The target was a receptor L-domain domain-containing protein from Pentatominae.

Target sequence: MRALGKHTENRSTKMLSKGTTANLNQGNGGDYLIEINGNVLNVYGQGALRFIDRPWNTSKAKEVTTVKFSYLDFNYISLILGRVKYRFPKAENYCFVETNIYCLGQINALADIQGLTSLTIEKKGNPISEKEWRSYAIYRLSHWGLKTINESQVWTYN

Starting binder sequence: MLSFEELIEKLRKNRPLLLGPPSPERREIFLEVIDGLQEQADAAKTEAEKEKILRIRDLAIKIFVVGDRKIGEEAMDEIFRIARE

The two are predicted to dock like this:
Amino acid sequence: MRALGKHTENRSTKMLSKGTTANLNQGNGGDYLIEINGNVLNVYGQGALRFIDRPWNTSKAKEVTTVKFSYLDFNYISLILGRVKYRFPKAENYCFVETNIYCLGQINALADIQGLTSLTIEKKGNPISEKEWRSYAIYRLSHWGLKTINESQVWTYN
Amino acid sequence: MLSFEELIEKLRKNRPLLLGPPSPERREIFLEVIDGLQEQADAAKTEAEKEKILRIRDLAIKIFVVGDRKIGEEAMDEIFRIARE
């Protein structure tokens, strides 16, 4: 086998020093970064989405309780939300930063998240902030165990 | 390990490249700065200092992944503004 080329590619560690990036991308206008930092999986940029299913270190993946998506379009995120638990079985807190969530219907995709306990949608870069989305999210998601939205309790007095 | 000031200077010195199109050199510099800022945040002595460094790190990541020149220029200017605080 021309294993030298394969060995070199398979054994390069400089892109794996944080376990966060793959050498595959020339993002459409930008790059990407995906990293686990403590118990948080950070997913930055659209090119990062294809690596959520990669074979993460099992002990690190089992420690992840929070998944934070930043600087990518929610419509692409929604396609993979149902699969996050395969690699991150403790993931229960989901954060969306500058993800272009703009309509209430997009909240429906969050029902694909098994074990969603805490939902955060940052105001900046999410036009849905101009709508009464919190009440809608409670209506759609409270039966699935949702306890907090943007760090506020969602119990009955709302 | 680069100091916080050395990391900020690396951003300033390489601004045209970092605000330009994707390239292996651009990626390498961004990852060095992003990793270095995490190290500085981990070593920070106060929560206020840690938060400042992490705000800058988040902006650097935004420039890196968004790839829009106007957004990148605004975020880079904000990095330098925060660094002077």
């Amino acid at each position: 086998m021309r294993a030298l080329g394969k060995h070199t590619e398979n054994r390069s560690t400089k892109m794996l020093s944080k376990g966060t990036t793959a050498n595959l991308n020339q993002g459409n206008g930008g790059d990407y970064l995906i990293e686990i930092n403590g118990n948080v999986l950070n997913v930055y940029g659209q090119g990062a989405l294809r690596f959520i299913d990669r074979p993460w270190n099992t002990s690190k993946a089992k420690e992840v309780t929070t998944v934070k998506f930043s600087y990518l379009d929610f419509n692409y995120i929604s396609l993979i939300l149902g699969r996050v638990k395969y690699r991150f079985p403790k993931a229960e807190n989901y954060c969306f930063v500058e993800t272009n969530i703009y309509c209430l219907g997009q909240i429906n995709a969050l029902a694909d998240i098994q074990g969603l306990t805490s939902l955060t949608i940052e105001k900046k870069g999410n036009p849905i902030s101009e709508k009464e989305w919190r009440s809608y999210a409670i209506y759609r998601l409270s039966h699935w165990g949702l306890k907090t939205i943007n760090e506020s309790q969602v119990w009955t007095y709302n | 390990m680069l100091s916080f000031e050395e990391l900020i200077e690396k951003l300033r010195k390489n601004r045209p490249l970092l605000l330009g199109p994707p390239s292996p050199e651009r990626r390498e510099i961004f990852l060095e700065v992003i990793d270095g800022l995490q190290e500085q945040a981990d070593a920070a002595k106060t929560e206020a200092e840690k938060e400042k460094i992490l705000r800058i790190r988040d902006l650097a990541i935004k420039i890196f992944v968004v790839g829009d020149r106007k957004i990148g220029e605004e975020a880079m200017d904000e990095i330098f503004r925060i660094a002077r605080e």

All structures and outcomes described here were computational predictions, not measurements of binding.

The first candidate combined p.Pro22Ile and p.Phe64Met. In the binder, loop residue Pro22 lay against target Gly29 and Gly30, while Phe64 in helix 3 contacted target Asp31 and shared a backbone-to-backbone hydrogen bond with it. The pair was predicted to improve binding, and this candidate became the parent sequence. Ile22 reached Asp31 as well as both glycines, and Met64 preserved the contacts of Phe64. Isoleucine may have covered the target loop more fully than proline, although neither mutation was tested alone.

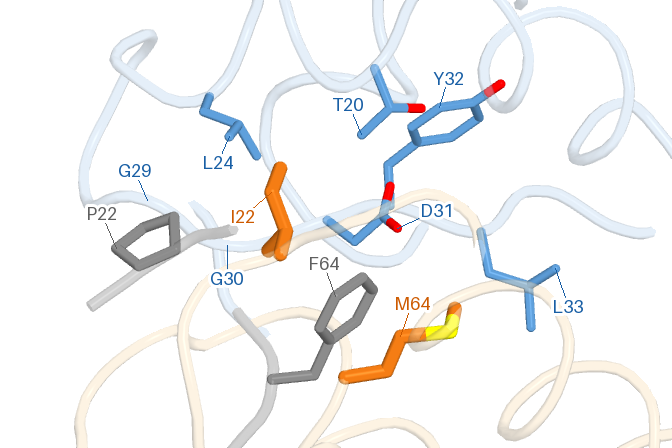
Mutations p.Pro22Ile and p.Phe64Met near target Gly29, Gly30 and Asp31, with old side chains gray, new ones orange and target residues blue. Only one of the repeated predictions is pictured each time, with dashes for its possible hydrogen bonds; the text follows the consensus of the predictions, so the two can differ.

Next came p.Ile22Tyr and p.Leu31Val. Binder Ile22 covered target Gly29 through Asp31, and binder Leu31 in helix 2 grazed target Leu33. Predicted binding was weaker than for the parent sequence. Tyr22 retained only Asp31, Val31 had no stable partner, and the binder shifted, separating its Val65 from target Gly45. A large aromatic ring probably fitted the glycine-rich loop less well than isoleucine.

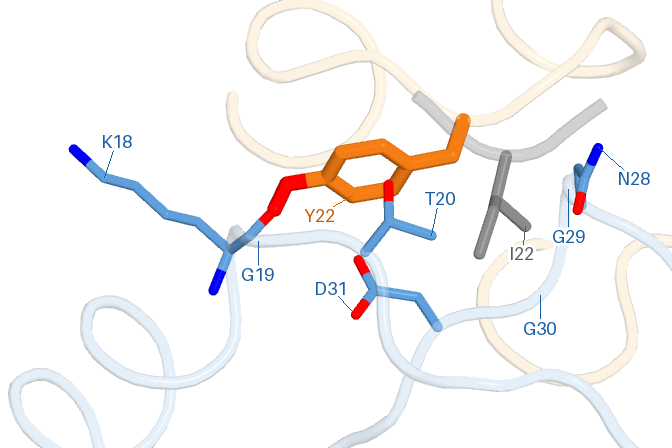
Mutation p.Ile22Tyr beside target Gly29, Gly30 and Asp31.

The third candidate carried p.Pro24Ile and p.Val65Leu. Binder Pro24 in helix 2 only brushed target Ser17 and Thr21, whereas Val65 in helix 3 nestled among target Asp31, Tyr32, Tyr44, Gly45 and Tyr71. The calculation disfavored this pair. Ile24 grazed target Gly19, and Leu65 lost Gly45 and Tyr71. The binder moved, gaining contacts elsewhere but breaking the hydrogen bond from its Arg27 to the backbone of target Tyr32. Leucine is also hydrophobic, so its longer shape may have been the difficulty.

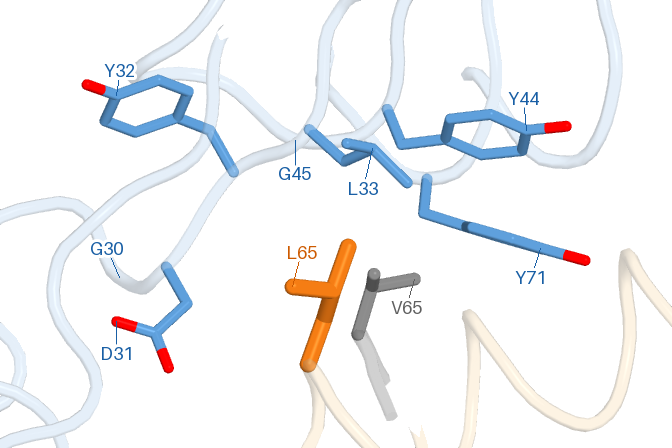
Mutation p.Val65Leu among target Asp31, Tyr32, Tyr44, Gly45 and Tyr71.

Mutations p.Arg27Tyr and p.Gly67Glu followed. Binder Arg27 in helix 2 lay against target Asp31 and Tyr32, forming a salt bridge with the former and a hydrogen bond to the backbone of the latter; binder loop residue Gly67 skimmed target Asn28 through Gly30. The changes were predicted to destabilize the complex. Tyr27 kept only packing against Asp31, and binder Met64 lost its backbone hydrogen bond as the pose changed. Glu67 hydrogen-bonded to the Gly30 backbone and binder Arg26 paired with Asp31, but these apparently could not replace the polar interactions of Arg27.

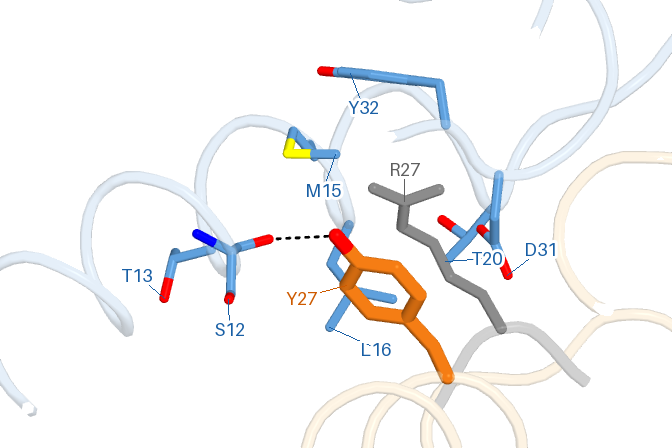
Mutation p.Arg27Tyr with target Asp31 and Tyr32.

The fifth candidate altered helix 3 with p.Lys62Ser and p.Met64Tyr. Binder Lys62 touched target Tyr71 and formed a salt bridge with Glu98, near the like charge of target Lys124; Met64 held target Asp31. Predicted binding was much weaker. Ser62 kept Tyr71 but not the salt bridge. In a shifted pose, Tyr64 gained a hydrogen bond to the target Tyr32 backbone while binder Arg27 lost its own, suggesting that the tyrosine competed with the arginine for this loop.

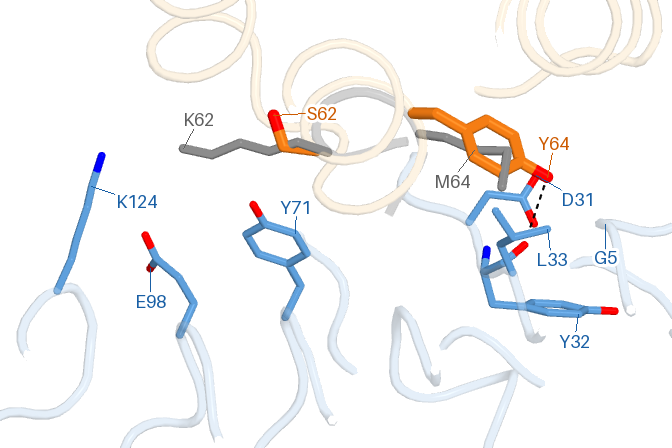
Mutations p.Met64Tyr and p.Lys62Ser with target Asp31, Tyr32, Tyr71, Glu98 and Lys124.

In p.Arg26Tyr and p.Gly67Lys, both original binder residues were peripheral: Arg26 in helix 2 lightly touched target Asp31, and Gly67 bordered target Asn28 through Gly30. Together the mutations were predicted to diminish binding. Tyr26 found no lasting partner, while Lys67 rested on target Gly29 and Gly30 and binder Leu31 reached target Leu16. Binder Arg27 again lost its hydrogen bond to target Tyr32, which may have outweighed the added packing.

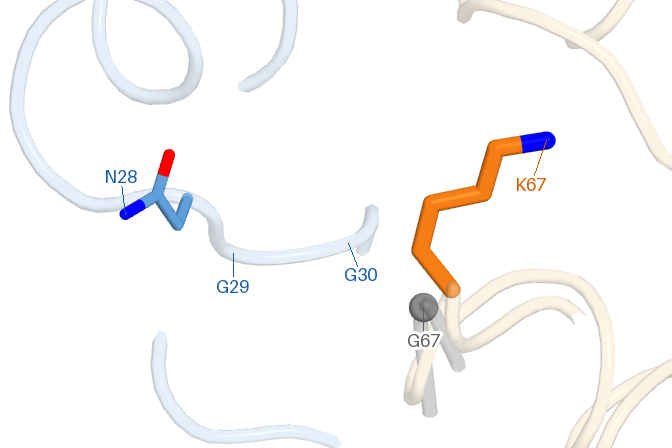
Mutation p.Gly67Lys beside target Asn28, Gly29 and Gly30.

The seventh candidate paired p.Ile22Val, where the binder met target Gly29 through Asp31, with p.Val65Tyr, in the site lined by target Tyr32, Tyr44 and Tyr71. It was strongly disfavored by the calculation. Both new residues kept their predecessors' partners, but the binder was displaced. Its Arg27 lost the hydrogen bond to target Tyr32, and its Arg57 lost a salt bridge to target Glu35. Making room for a ring at position 65 plausibly pulled these polar pairs apart.

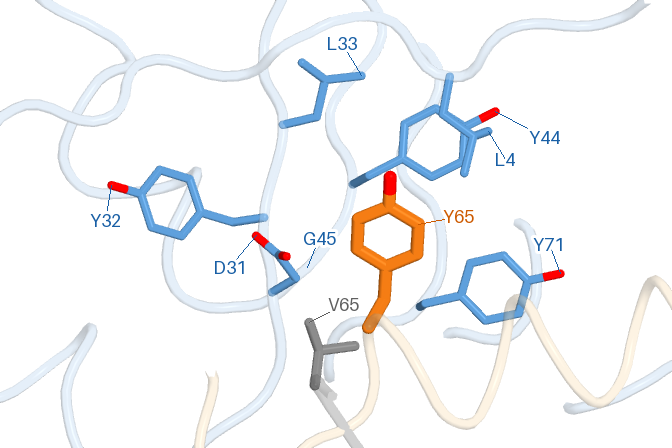
Mutation p.Val65Tyr among target Tyr32, Tyr44, Gly45 and Tyr71.

Mutations p.Ile22Ala and p.Met64Tyr then changed binder residues that both contacted target Asp31, with Ile22 also covering the neighboring glycines. They were predicted to impair binding. Ala22 scarcely reached Asp31, probably because a methyl group was too short to cover the loop. In the altered pose, Tyr64 traded the backbone hydrogen bond with Asp31 for a bond to the target Tyr32 backbone. Binder Arg27 lost its bond there, as in the earlier Tyr64 candidate.

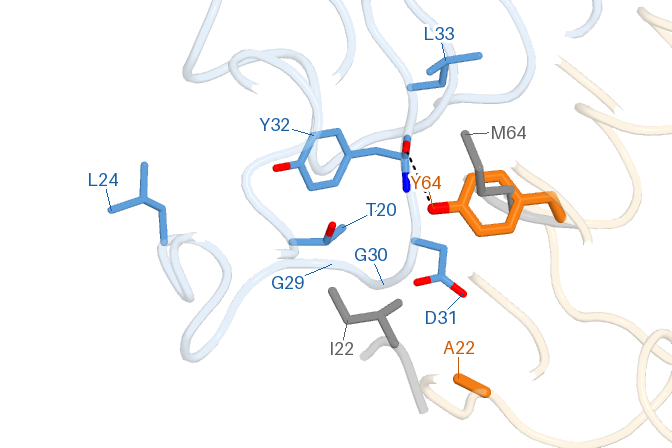
Mutations p.Met64Tyr and p.Ile22Ala along target Gly29 through Leu33.

The ninth candidate introduced p.Ile34Leu and p.Lys62Leu. Binder Ile34 in helix 2 grazed target Leu33, and Lys62 engaged target Tyr71 and Glu98 near Lys124. Predicted binding was essentially unchanged, and the parent sequence was retained. Despite a shift in pose, Leu34 still grazed Leu33 and Leu62 still lay against Tyr71. Losing the attraction to Glu98 may have been offset by relief from Lys124 repulsion, with leucine preserving more nonpolar bulk than serine had.

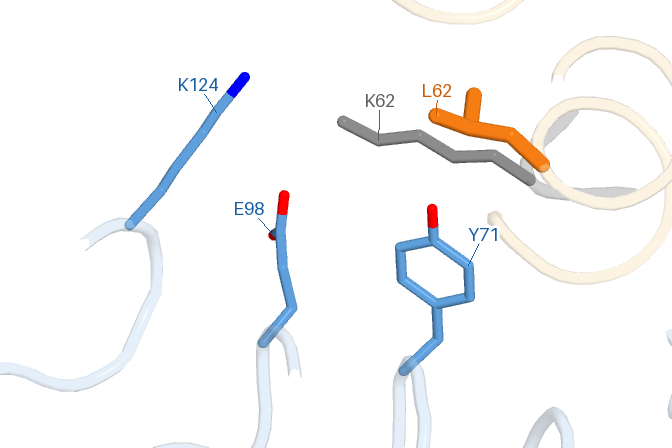
Mutation p.Lys62Leu near target Tyr71, Glu98 and Lys124.

Another candidate combined p.Arg27Lys and p.Ile61Asn. Binder Arg27 bonded to target Asp31 and Tyr32, while Ile61 in helix 3 rested on the target strand residues Leu33 and Tyr44. The pair was predicted to destabilize the complex greatly. Lys27 made no persistent contact and Asn61 kept only Tyr44, although binder Gln38 bonded to target Asn37 and binder Asp58 to target Tyr44 and Lys68. Positive charge alone seemed insufficient at position 27, perhaps because lysine lacks arginine's broad, hydrogen-bonding guanidinium group. A polar amide beside Leu33 may have added to the cost.

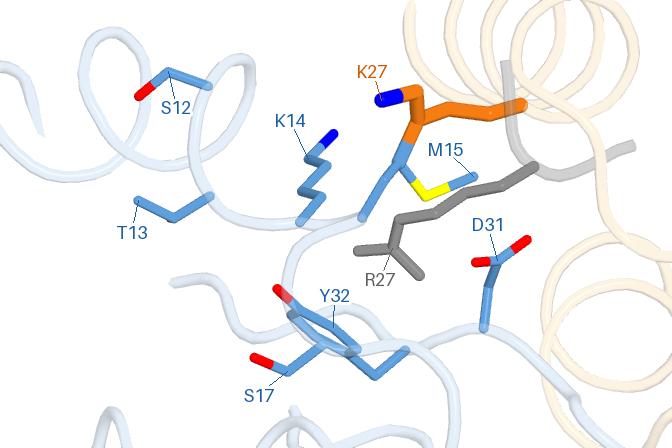
Mutation p.Arg27Lys with target Asp31 and Tyr32.

The eleventh candidate contained p.Arg27Ser and p.Val66His, replacing the binder's arginine at target Asp31 and Tyr32 and a loop valine that leaned on target Tyr71. The calculation disfavored it. Ser27 hydrogen-bonded to Asp31, and binder Arg26 took over the salt bridge as the pose moved, while His66 left Tyr71 and only brushed target Asn28 and Glu98. Serine was probably too short to engage Asp31 and Tyr32 together.

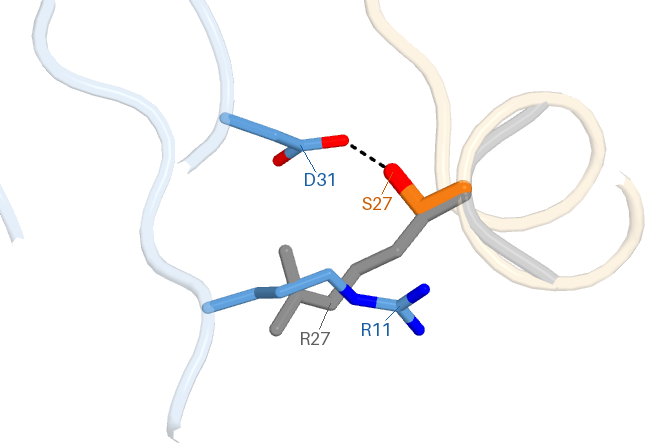
Mutation p.Arg27Ser near target Arg11 and Asp31, with the old binder superimposed on the new pose.

The same binder positions, facing target Asp31, Tyr32 and Tyr71, next received p.Arg27Val and p.Val66Met. Predicted binding was weaker. The binder shifted, with Met66 maintaining the Tyr71 contact and Val27 hardly reaching Asp31. Since valine's side chain can form neither a salt bridge nor a hydrogen bond, position 27 was the likelier source of the decline.

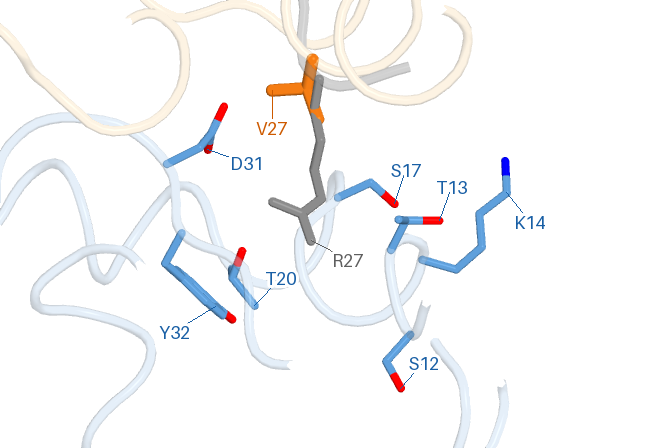
Mutation p.Arg27Val beside target Asp31 and Tyr32.

Both p.Arg27Tyr and p.Asp35Pro fell in binder helix 2, where Arg27 held target Asp31 and Tyr32 and Asp35 had no consistent partner. This candidate was predicted to impair binding severely. In a changed pose, Tyr27 lay against target Lys14 and Asp31 without the arginine's polar bonds, and Pro35 stayed out of contact. Proline lacks a backbone amide hydrogen and may have compounded the loss by disturbing the helix.

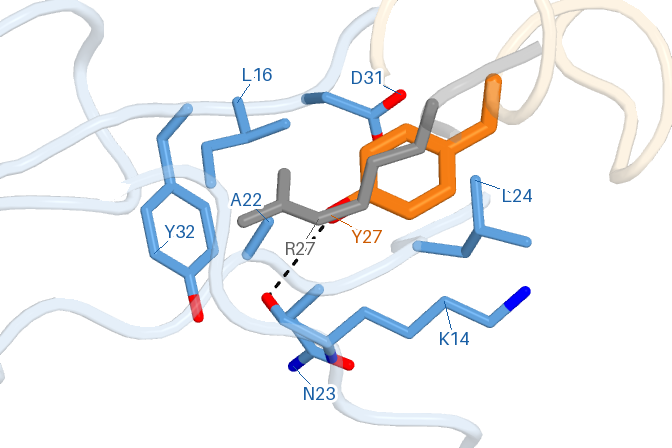
Mutation p.Arg27Tyr with target Lys14, Asp31 and Tyr32.

The fourteenth candidate joined p.Arg27Tyr to p.Ile61Val, changing the binder's contacts with the target loop at Asp31 and Tyr32 and the target strands at Leu33 and Tyr44. It was heavily disfavored by the calculation. Val61 kept both strand partners, Tyr27 merely touched Asp31, and binder Arg26 formed a salt bridge to Asp31 in the shifted complex. Losing Arg27 probably contributed, but the contacts did not explain the size of the drop.

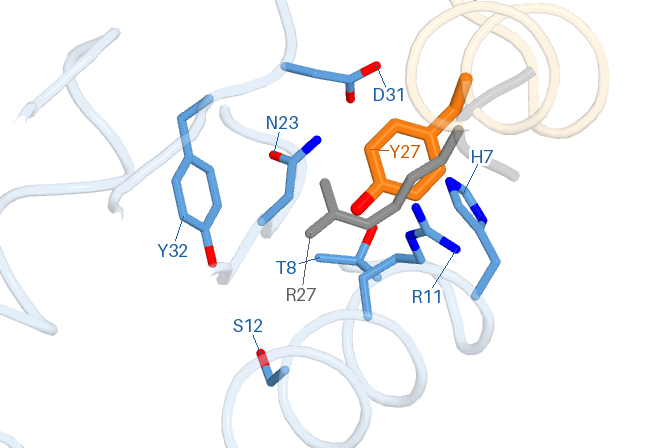
Mutation p.Arg27Tyr near target Arg11, Asp31 and Tyr32.

Mutations p.Glu39Pro and p.Ile61Ala came next. Binder Glu39 in helix 2 had no regular contact with the target, and Ile61 sat on target Leu33 and Tyr44. The pair was predicted to boost binding, and this candidate became the parent sequence. Pro39 remained out of contact and Ala61 touched only Tyr44, but the binder settled differently. Its Ile34 now packed against target Leu33 and its Gln38 hydrogen-bonded to target Asn37, although its Asp35 approached the like-charged target Glu35. The smaller residue at 61, a proline-induced change in helix 2, or both may have let that helix meet the target strands.

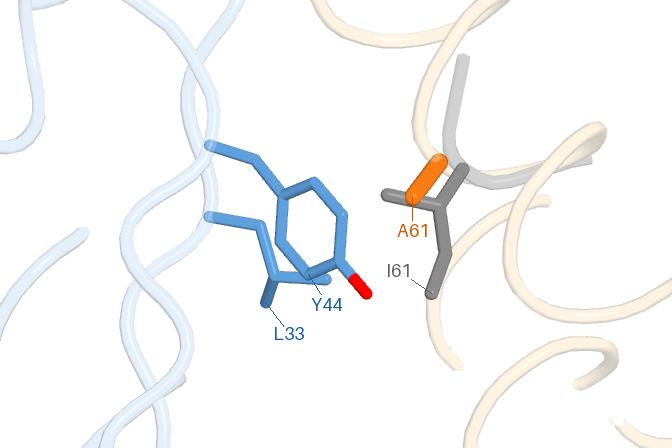
Mutation p.Ile61Ala beside target Leu33 and Tyr44.

The new parent sequence received p.Arg27Tyr and p.Leu31Met. Binder Arg27 still bonded to target Asp31 and Tyr32, and binder Leu31 made glancing contact with target Leu33. Predicted binding became much weaker. Tyr27 retained only packing against Asp31. Met31 settled on Leu33, but binder Ile34 and Met64 both lost that contact, so methionine seemed to displace existing packing without compensating for the arginine.

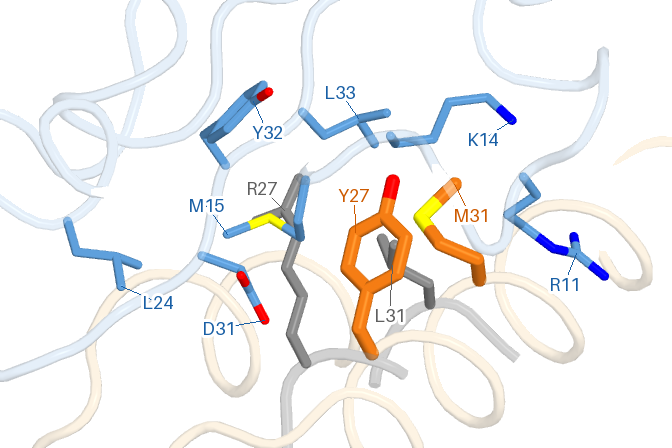
Mutations p.Arg27Tyr and p.Leu31Met with target Asp31, Tyr32 and Leu33.

The seventeenth candidate carried p.Ile22Arg and p.Arg57Leu. In the parent sequence, Ile22 touched target Gly30 and Asp31, and Arg57 in helix 3 formed a salt bridge with target Glu35. The mutations were predicted to diminish binding sharply. The binder could not be placed reliably, so no new contacts could be assigned. Leucine could not have kept the salt bridge, and a long, charged residue may have suited position 22 poorly.

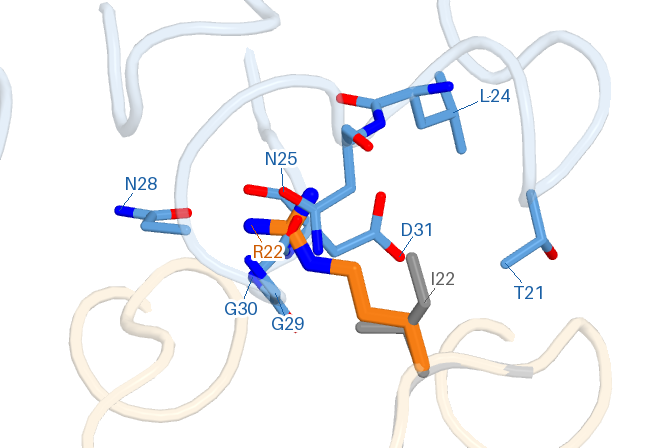
Mutation p.Ile22Arg near target Gly30 and Asp31, with the variant superimposed on the parent's pose.

Mutations p.Ile34Pro and p.Arg57Glu replaced the binder residues that packed against target Leu33 and paired with target Glu35, respectively. The calculation strongly disfavored this candidate, and no dependable arrangement of the complex emerged. Glu57 would likely have repelled Glu35, while proline could have distorted helix 2 where it met Leu33, but their effects could not be separated.

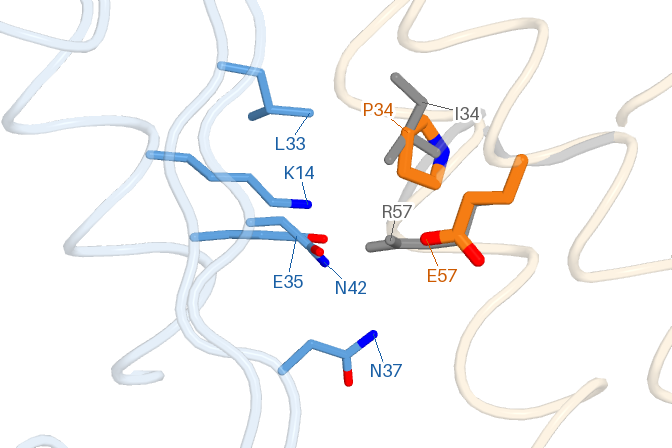
Mutations p.Arg57Glu and p.Ile34Pro near target Leu33 and Glu35, with the variant superimposed on the parent's pose.

The best design overall was the fifteenth candidate, carrying p.Pro22Ile, p.Glu39Pro, p.Ile61Ala and p.Phe64Met. Its predicted binding was much stronger than that of the starting binder, and its interface was modelled with confidence.

Final binder sequence: MLSFEELIEKLRKNRPLLLGPISPERREIFLEVIDGLQPQADAAKTEAEKEKILRIRDLAAKIMVVGDRKIGEEAMDEIFRIARE

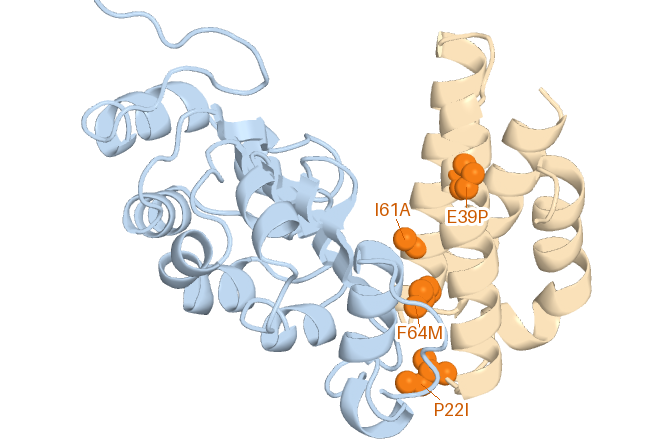
The whole final complex, with the target pale blue, the binder pale orange and side chains differing from the start as orange spheres.

The predictions favored a binder that held the target's Gly30 to Tyr32 loop while covering the adjacent strands. At the loop, they favored arginine at binder position 27, bonded to target Asp31 and the Tyr32 backbone; every candidate replacing it was disfavored, though each carried a second mutation. They also favored isoleucine at 22 together with methionine at 64, whose backbone bonded to Asp31, and a compact valine at 65 among the target's tyrosines.

Along the strands, the favored design placed binder Ile34 on target Leu33 and a small Ala61, introduced with Pro39, on target Tyr44. Polar links surrounded this packing: binder Gln38 to target Asn37, binder Arg57 to target Glu35, and binder Asp58 to target Tyr44, Lys68 and Tyr71. Binder Val66 and Lys62 covered Tyr71, with leucine apparently tolerated at 62. Within the limits of paired mutations, the predictions argued against larger residues at 65, tyrosine at 64, very small or bulky residues at 22, charged residues at 67, proline at 34 or 35, and loss of the arginine at either 27 or 57.